The target is a DUF4280 domain-containing protein from *Clostridium*, and the binder is an 86-residue minibinder.

Target sequence: MSSDVSYVARGAKMQCSKGSNKELKINLPASHGAYAQGKALMVETDNVVEANITSFGLCEGEKCCPIILGKWTKCEYDTLINGVPALTTDSELICAKGGRITFVTDGQNE
Starting binder: GLYEVIIELEDKNGNVKTFDQLMLASSPERALEKIAMALRKEDANLRITVIDKKTGLVYEFIRERGSSTYVPSALSSDKNYVLTVN

The two are predicted to dock like this:
Amino acid sequence: MSSDVSYVARGAKMQCSKGSNKELKINLPASHGAYAQGKALMVETDNVVEANITSFGLCEGEKCCPIILGKWTKCEYDTLINGVPALTTDSELICAKGGRITFVTDGQNE
Amino acid sequence: GLYEVIIELEDKNGNVKTFDQLMLASSPERALEKIAMALRKEDANLRITVIDKKTGLVYEFIRERGSSTYVPSALSSDKNYVLTVN
């Protein structure tokens, strides 16, 4: 993993390119058992609406409810947590409404 | 509970898109409500399938293009819940 990229921990702030809330914290109800800086690490399948990802506020004037296309991409595929790739600050998720979901922080340093 | 939500969208030209996601909701009706609000402006025929991952029960709803009403299909485990969004 490059020096410009870090693992994403629970509480990392996300934004959606079409959403009004640019600081949505990714949630993890139950840790996968791997940690960085004492914070639980996130994985490729942490894409569950209302569990990991709630709402980016408003999208085109309507309350955001993401319609998620697939799994996170641009993960660290060589770092597996229970067989699932770890999320990085480069990781992306796409909403069918046209929004690109990306990380603003890694959650490791607040 | 955990639900799988399958969204089949057919636009006015007959082009079909399918989305498949996991969603946490208090009920299949609540899951439908959230998806219905997200898709309320879509000019398309919609089939929304909500699958309870614990029980395997399937709740299927149809909204015709131009309608604001989601009606359970013959395949739905519950045929009484009707949702109108507009």
């Amino acid at each position: 993993m490059s020096s410009d990229v870090s693992y994403v921990a629970r509480g990392a702030k996300m934004q959606c390119s079409k959403g009004s809330n640019k600081e949505l914290k990714i949630n993890l109800p139950a840790s996968h058992g791997a940690y960085a800086q004492g914070k639980a690490l996130m994985v490729e399948t942490d894409n569950v609406v209302e569990a990991n990802i709630t709402s980016f506020g408003l999208c085109e004037g309507e309350k955001c409810c993401p319609i998620i296309l697939g799994k996170w991409t641009k993960c660290e595929y060589d770092t597996l947590i229970n067989g699932v790739p770890a999320l990085t600050t480069d990781s992306e998720l796409i909403c069918a409404k046209g929004g690109r979901i990306t990380f603003v922080t890694d959650g490791q340093n607040e | 509970g955990l639900y799988e939500v399958i969204i089949e969208l057919e636009d006015k030209n007959g082009n079909v898109k399918t989305f498949d996601q996991l969603m946490l909701a208090s009920s299949p009706e609540r899951a439908l409500e959230k998806i219905a609000m997200a898709l309320r402006k879509e000019d398309a025929n919609l089939r929304i399938t909500v699958i309870d991952k614990k029980t395997g029960l399937v709740y299927e709803f149809i909204r015709e293009r131009g309608s604001s009403t989601y009606v359970p299909s013959a395949l739905s485990s519950d045929k009484n819940y009707v949702l109108t969004v507009n």

The structures and binding effects described here are all computed, not measured, so experiments may show something different.

## Step 1: L24R + M37K

Leu24, on the binder's second strand, shares a backbone-to-backbone hydrogen bond with target Val49, and its side chain rests against target Glu50 and Ala51. Met37, on the first helix, only grazes target Glu62.

In the L24R + M37K variant, predicted recognition of the target is improved over the starting design. Arg24 keeps the backbone bond and the Glu50 contact but leaves Ala51. Lys37 stays at the edge of Glu62, and binder Lys34 now also reaches target Cys65. Two new positive charges near acidic Glu50 and Glu62 may explain the gain, though their shares can't be separated. Both substitutions carry forward.

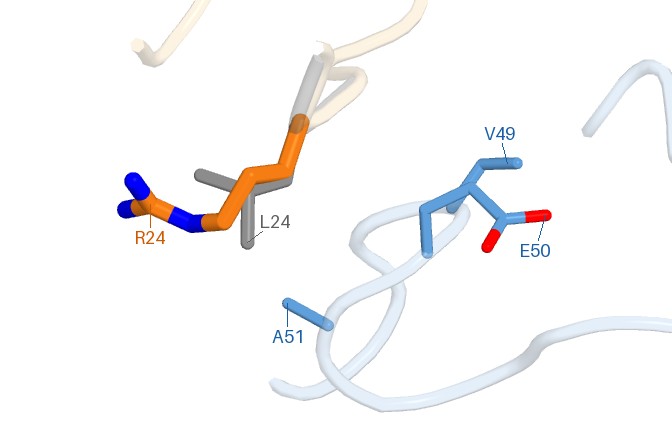
Close-up of L24R, with the old side chain in gray, the new one in orange, and target residues Val49, Glu50 and Ala51 in blue. Here and below, any dashes link polar atoms that lie close in one sampled model; only those that persist from model to model count as bonds in the text.

## Step 2: E29Q + K34L

Both residues are on the binder's first helix. Glu29 has no steady contact with the target. Lys34 lies against target Glu50 and Cys65 and forms a salt bridge with Glu50.

Here is the predicted call for E29Q + K34L: binding is flat. Leu34 keeps both contacts but cannot form the salt bridge. Binder Lys41 picks up a contact and a salt bridge with target Glu62, which may balance the loss. The working design stays as it was.

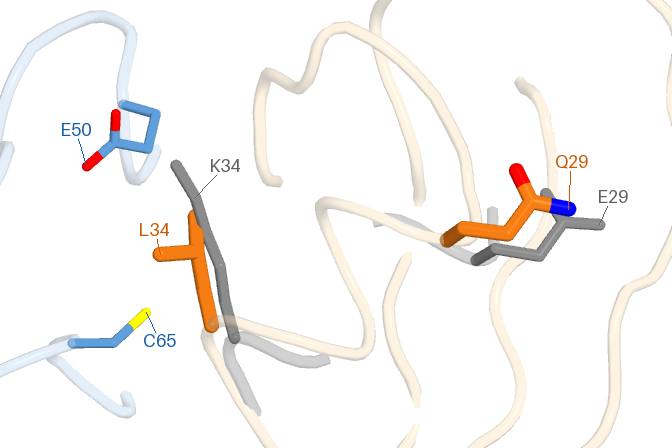
Close-up of K34L and E29Q, with target residues Glu50 and Cys65.

## Step 3: L2M + R24G

Leu2, on the binder's first strand, brushes target Val48. Arg24 holds the backbone bond to target Val49 and lies against Glu50.

The L2M + R24G variant's predicted affinity probably sinks far below the working design's. The model offers no trustworthy placement for either new residue, so contacts can't be compared. Glycine has no side chain to offer Glu50, which may matter here, but L2M could contribute too. Neither substitution is kept.

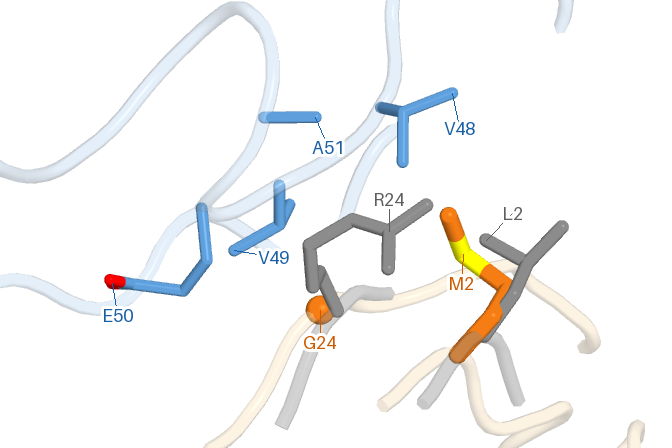
Close-up of R24G and L2M, with target residues Val48, Val49, Glu50 and Ala51.

## Step 4: M23I + E33A

Met23, on the second strand, sits against target Val49. Glu33, on the first helix, has no steady target contact.

As a result of M23I + E33A, predicted affinity toward the target is lost, by a plain margin. Ile23 touches Val49 and also Glu50. Elsewhere, Arg24's side chain bonds to the backbone of Glu50, Ala38 meets Cys65 and Lys41 meets Glu62. Against that, Gln21's side chain gives up its hydrogen bond to the backbone of target Pro66, and Lys34 leaves Cys65. The contacts point both ways and don't settle the cause. The working design is unchanged.

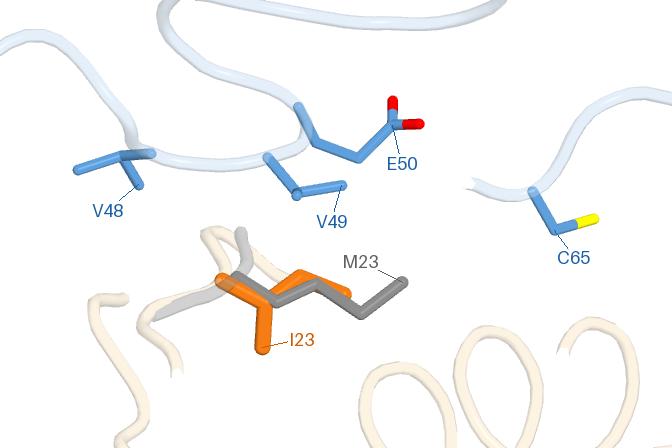
Close-up of M23I, with target residues Val48, Val49, Glu50 and Cys65.

## Step 5: D20Q + M23R

Both positions are on the second strand. Asp20 just reaches target Ile68, and Met23 rests on Val49.

In the D20Q + M23R variant, predicted recognition of the target is much poorer than in the working design. The modelled position of the variant is too uncertain to read contacts from. One likely problem is a charged arginine where a nonpolar side chain had met nonpolar Val49. Both substitutions are dropped.

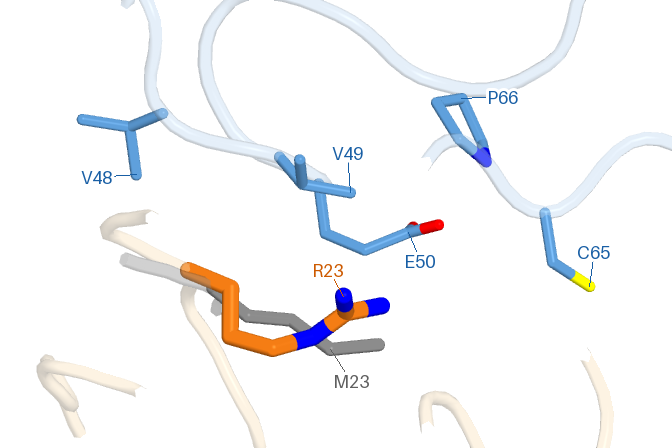
Close-up of M23R, with target residues Val48, Val49, Glu50, Cys65 and Pro66.

## Step 6: L39M + K41A

Leu39, on the first helix, lies against target Ile67. Lys41, in the loop that follows, sits at the margin of target Glu60 and Glu62.

Here is the predicted call for L39M + K41A: binding is down. No dependable pose is available for the new side chains. Alanine removes a positive charge near two acidic residues, a plausible cost, but the effect of L39M isn't isolated. The working design stands.

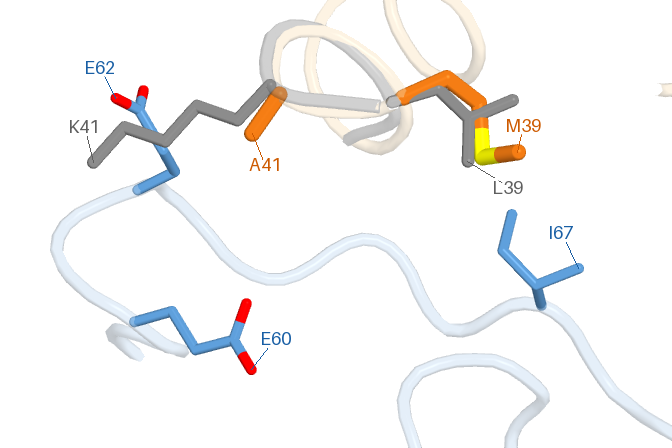
Close-up of L39M and K41A, with target residues Glu60, Glu62 and Ile67.

## Step 7: F19L + K34I

Phe19, on the second strand, covers target Ile67, Leu69 and Ala96. Lys34 touches Glu50 and Cys65 and has its salt bridge with Glu50.

The F19L + K34I variant's predicted affinity probably falls far below the working design's. Its placement is unreliable, so the new contacts are unknown. Leucine lacks the broad aromatic ring of phenylalanine, and isoleucine lacks lysine's charge; either could contribute. Neither is carried forward.

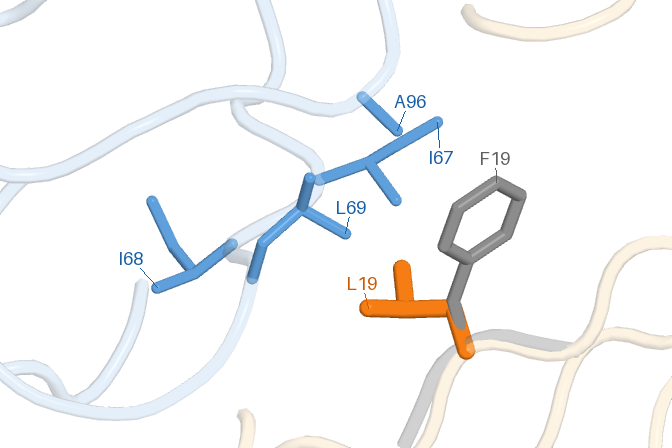
Close-up of F19L, laid onto the earlier design's pose, with target residues Ile67, Ile68, Leu69 and Ala96.

## Step 8: F19M + R24I

Phe19 again covers Ile67, Leu69 and Ala96 of the target, while Arg24 pairs through its backbone with Val49 and lies against Glu50.

As a result of F19M + R24I, predicted affinity toward the target is lost, and by a large margin. The model doesn't settle on a pose. The variant gives up an aromatic ring at one position and a positive charge beside Glu50 at the other, and the data don't say which costs more. The working design remains.

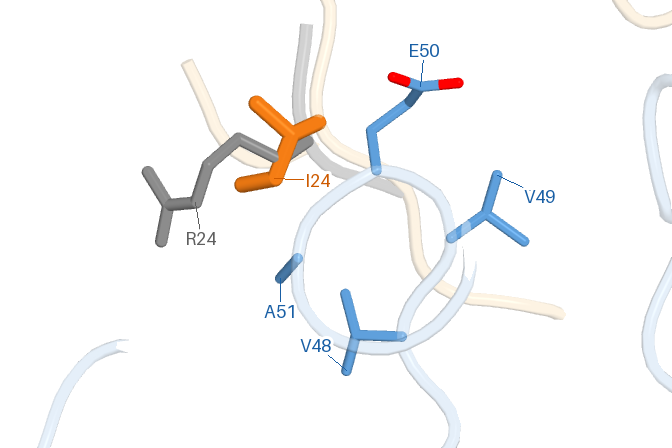
Close-up of R24I, with target residues Val48, Val49, Glu50 and Ala51.

## Step 9: R24Y + K37H

Arg24 has the contacts just described. Lys37, on the first helix, only skims target Glu62.

In the R24Y + K37H variant, predicted recognition of the target is poorer than in the working design. The new contacts can't be read with confidence. Tyrosine is neutral and histidine usually mostly so, which would weaken attraction to Glu50 and Glu62. Both substitutions are set aside.

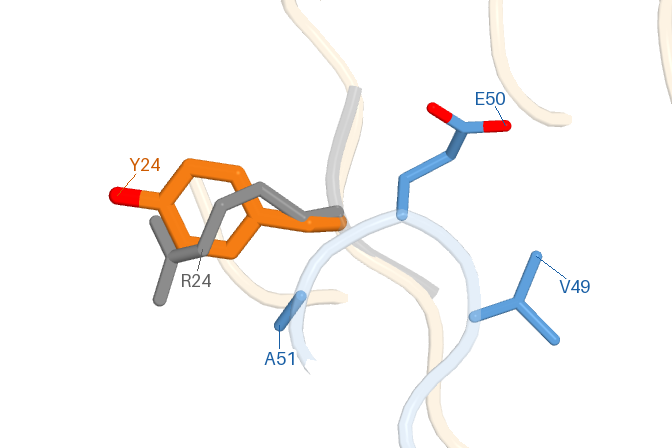
Close-up of R24Y, with target residues Val49, Glu50 and Ala51.

## Step 10: K34L + A38S

Lys34 contacts Glu50 and Cys65 and forms the salt bridge with Glu50. Ala38, one turn along the helix, makes a hydrogen bond from its backbone to target Lys97.

Here is the predicted call for K34L + A38S: binding is up, and strongly. Leu34 keeps both contacts without the salt bridge. Ser38 keeps the backbone bond and adds contact with Cys65, while Lys41 gains a contact and a salt bridge with Glu62. Since K34L was level alongside E29Q in step 2, the small polar serine may be important, though it is never tested alone. Both substitutions join the working design.

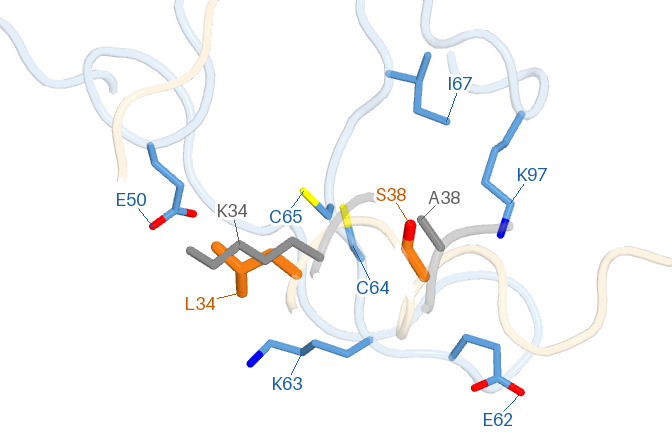
Close-up of A38S and K34L, with target residues Glu50, Glu62, Lys63, Cys64, Cys65, Ile67 and Lys97.

## Step 11: K37M + L75D

Lys37 lies at the fringe of target Glu62 and Lys63. Leu75, in a binder loop, has no steady target contact.

The K37M + L75D variant's predicted affinity probably drops far below the working design's. Met37 loses its marginal contacts, and Asp75 makes none. Ser38's side chain gains a hydrogen bond to the backbone of Cys65. Losing a positive charge near Glu62 may hurt, but the contacts don't account for so large a fall. The working design is kept.

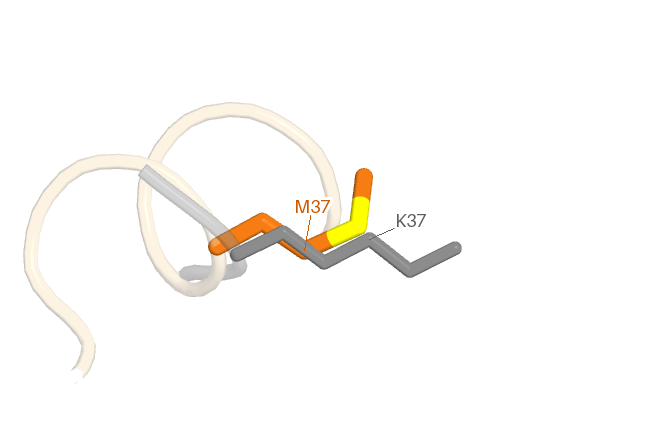
Close-up of K37M, where no target residue is close enough to be drawn.

## Step 12: L22I + L39F

Leu22, on the second strand, touches target Val48 and shares a backbone-to-backbone hydrogen bond with Val49. Leu39 lies against Ile67.

As a result of L22I + L39F, predicted affinity toward the target is lost, again heavily. Ile22 still meets Val48 but no longer has the backbone bond, and Phe39 stays on Ile67. Ser38 trades its packing on Cys65 for a side-chain bond to that residue's backbone. Glu42 gains a salt bridge with Lys97, while Gln21 loses its bond to Pro66. The missing hydrogen bonds of residues 21 and 22 are a likely part of the cost. Neither substitution is kept.

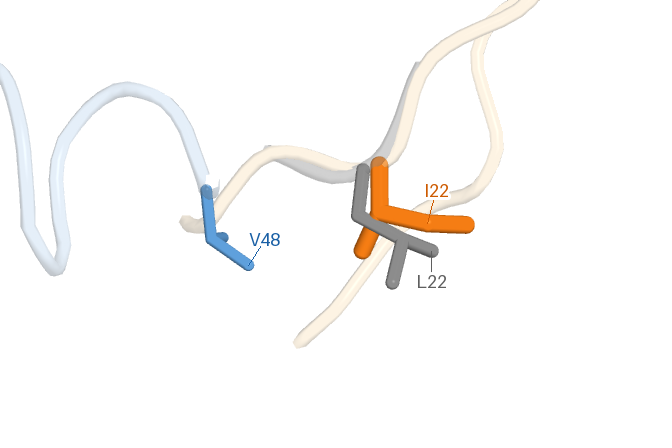
Close-up of L22I, with target residue Val48.

## Step 13: K37M + A74P

Lys37 skirts Glu62 and Lys63, as before. Ala74, in a loop, has no steady target contact.

In the K37M + A74P variant, predicted recognition of the target is far poorer than in the working design. Met37 still grazes Glu62 but not Lys63, Pro74 touches nothing, and Ser38's side chain again bonds to the backbone of Cys65. The loss of charge at position 37 is a possible factor, shared with step 11, but the contacts leave the size of the effect unexplained. The working design doesn't change.

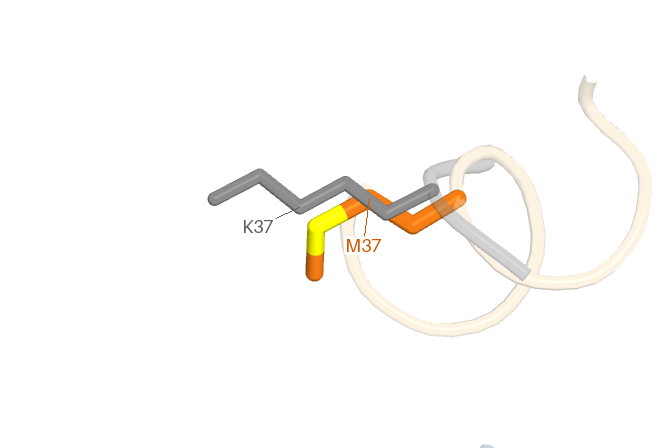
Close-up of K37M, where no target residue is close enough to be drawn.

## Step 14: L39I + K41A

Leu39 rests on Ile67. Lys41 now contacts Glu62 and forms a salt bridge with it.

Here is the predicted call for L39I + K41A: binding is down, by a wide margin. Ile39 keeps the Ile67 contact, whereas Ala41 has no steady contact. The lost salt bridge with Glu62 is the likelier cause, though L39I isn't cleared. Both substitutions are discarded.

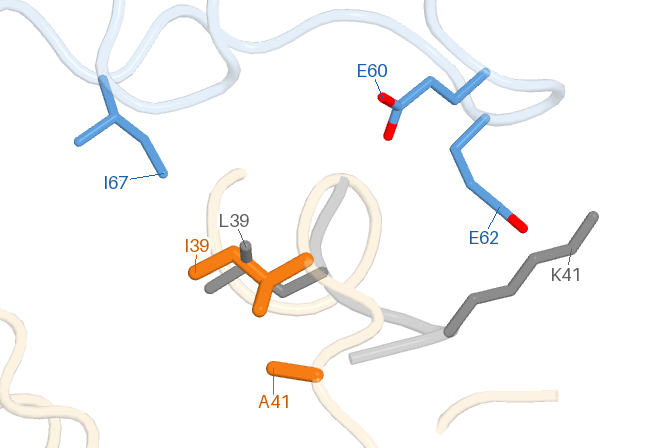
Close-up of L39I and K41A, with target residues Glu60, Glu62 and Ile67.

## Step 15: F19Y + S77G

Phe19 covers Ile67, Leu69 and Ala96. Ser77, in a loop, has no steady target contact.

The F19Y + S77G variant's predicted affinity probably stays level with the working design's. Tyr19 keeps all three contacts, and Gly77 makes none. Tyrosine preserves the aromatic ring, which fits the unchanged result. The working design still has Phe19 and Ser77.

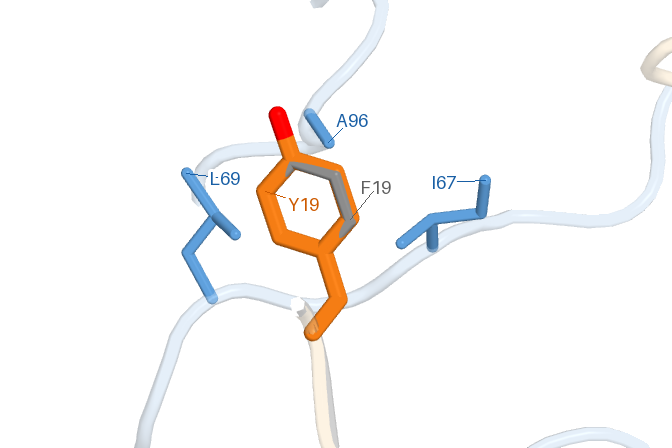
Close-up of F19Y, with target residues Ile67, Leu69 and Ala96.

## Step 16: F19Y + V50F

Phe19 has the same three contacts. Val50, on the third strand, has no steady contact with the target.

As a result of F19Y + V50F, predicted affinity toward the target is gained. Tyr19 again keeps its contacts, Phe50 touches nothing on the target, and Leu39 loses its contact with Ile67. Because F19Y was level beside S77G, V50F may be what helps, but the contacts don't show how. Both substitutions carry forward.

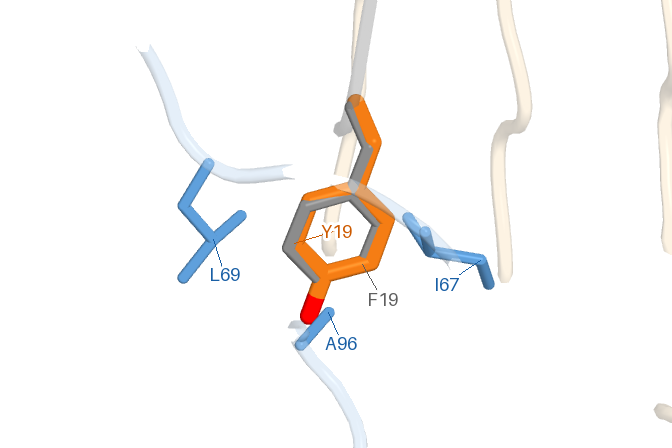
Close-up of F19Y, with target residues Ile67, Leu69 and Ala96.

## Step 17: R24Y + R40Q

Arg24 now has its backbone bond to Val49, a side-chain bond to the backbone of Glu50, and contact with Glu50 and Ala51. Arg40, in the loop after the helix, contacts Glu62 and forms a salt bridge with it.

In the R24Y + R40Q variant, predicted recognition of the target is about equal to that of the working design. Tyr24 keeps the backbone bond and Ala51 but leaves Glu50. Gln40 bonds to Glu62 through its backbone. Lys41 loses its salt bridge with Glu62 but gains a side-chain bond to the backbone of Glu60 and a bond from its own backbone to Glu62. These new hydrogen bonds may offset the lost charge pairs. The working design keeps both arginines.

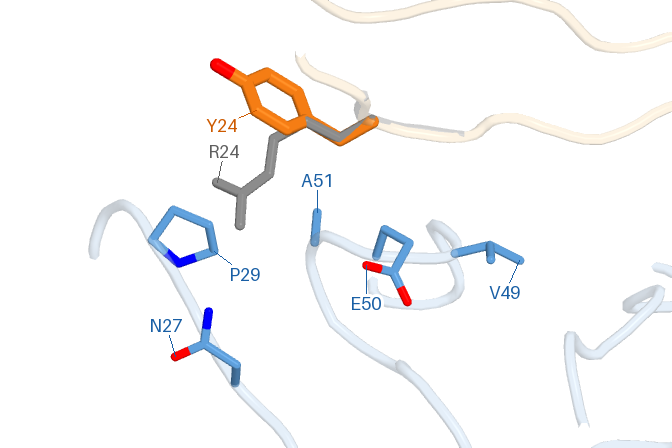
Close-up of R24Y, with target residues Asn27, Pro29, Val49, Glu50 and Ala51.

## Step 18: L34F + K41R

Leu34 lies against Glu50, and Lys41 contacts Glu62 and holds its salt bridge.

Here is the predicted call for L34F + K41R: binding is sharply down. The variant has no pose worth interpreting. Arginine retains the positive charge, so the bulkier phenylalanine is the likelier problem, but the pair doesn't prove it. The working design is retained.

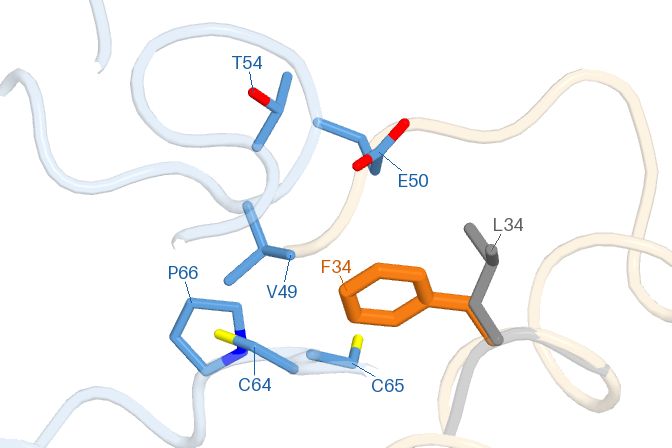
Close-up of L34F, laid onto the earlier design's pose, with target residues Val49, Glu50, Thr54, Cys64, Cys65 and Pro66.

## Step 19: L34H + K37R

Leu34 touches Glu50, and Lys37 sits at the edge of Glu62 and Lys63.

The L34H + K37R variant's predicted affinity probably sinks far below the working design's. His34 moves to Val49 and Cys65, and its side chain bonds to the backbone of Pro66. Arg37 touches Cys65 but comes close to Lys63, which has the same charge. Ser38 and Leu39 gain contacts, yet Gln21 loses its bond to Pro66, and Arg40 and Lys41 no longer pack against Glu62. Repulsion from Lys63 and weaker contact with Glu62 may outweigh the gains. Neither substitution is kept.

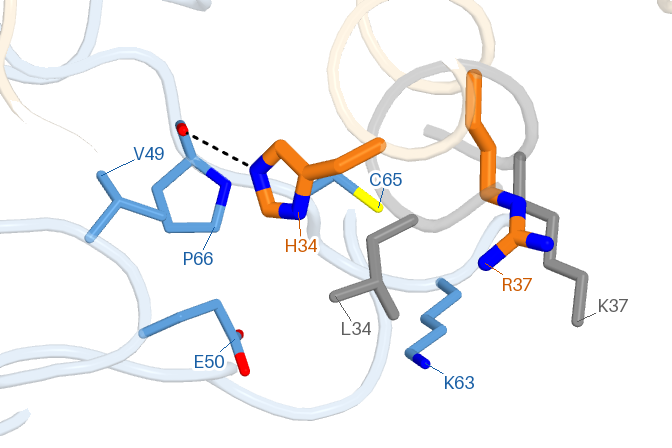
Close-up of L34H and K37R, with target residues Val49, Glu50, Lys63, Cys65 and Pro66.

## The best design and what this target wants

The best design is the one from step 16. It differs from the start by F19Y, L24R, K34L, M37K, A38S and V50F, and is predicted to bind far better.

Final binder: GLYEVIIELEDKNGNVKTYDQLMRASSPERALELIAKSLRKEDANLRITFIDKKTGLVYEFIRERGSSTYVPSALSSDKNYVLTVN

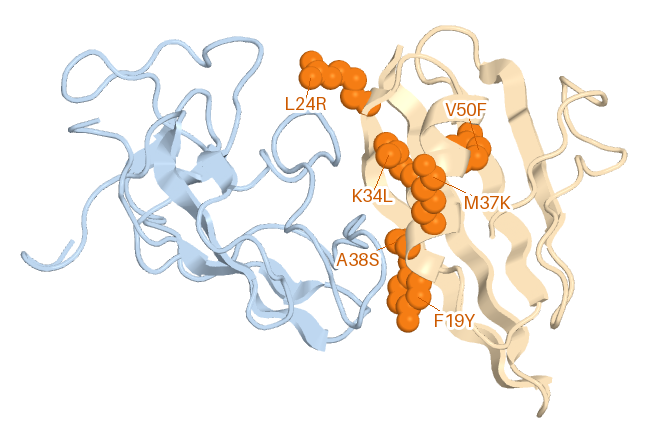
The whole final complex, with the target in pale blue, the binder in pale orange, and the side chains that differ from the start as orange spheres.

The predictions favor a binder that matches two features of this target: a nonpolar patch around Ile67 and Leu69, and acidic residues at Glu50, Glu60 and Glu62.

On the second strand, position 19 wants an aromatic side chain. Phenylalanine and tyrosine both serve, while leucine and methionine appear only in variants with large losses. Leu22 and Met23 are best left alone, since every variant changing them falls, though always with a partner substitution. Position 24 favors arginine near Glu50. Glycine and isoleucine go with large losses there, while tyrosine is worse in one pairing and level in another.

On the helix, position 34 accepts lysine or leucine, but isoleucine, phenylalanine and histidine all sit in much weaker variants. Lysine looks best at 37, where later changes to histidine, methionine or arginine all coincide with losses. Serine at 38 accompanies the largest gain. Leucine is the safe choice at 39.

In the loop after the helix, Lys41 should stay to face Glu62, as both alanine variants lose. Arg40 also pairs with Glu62, though glutamine is tolerated beside R24Y.

What to avoid is stripping positive charge near the glutamates, placing charge against Val49, or crowding Lys63 with another positive group. Most of these lessons come from paired substitutions, so they are leanings and not proof.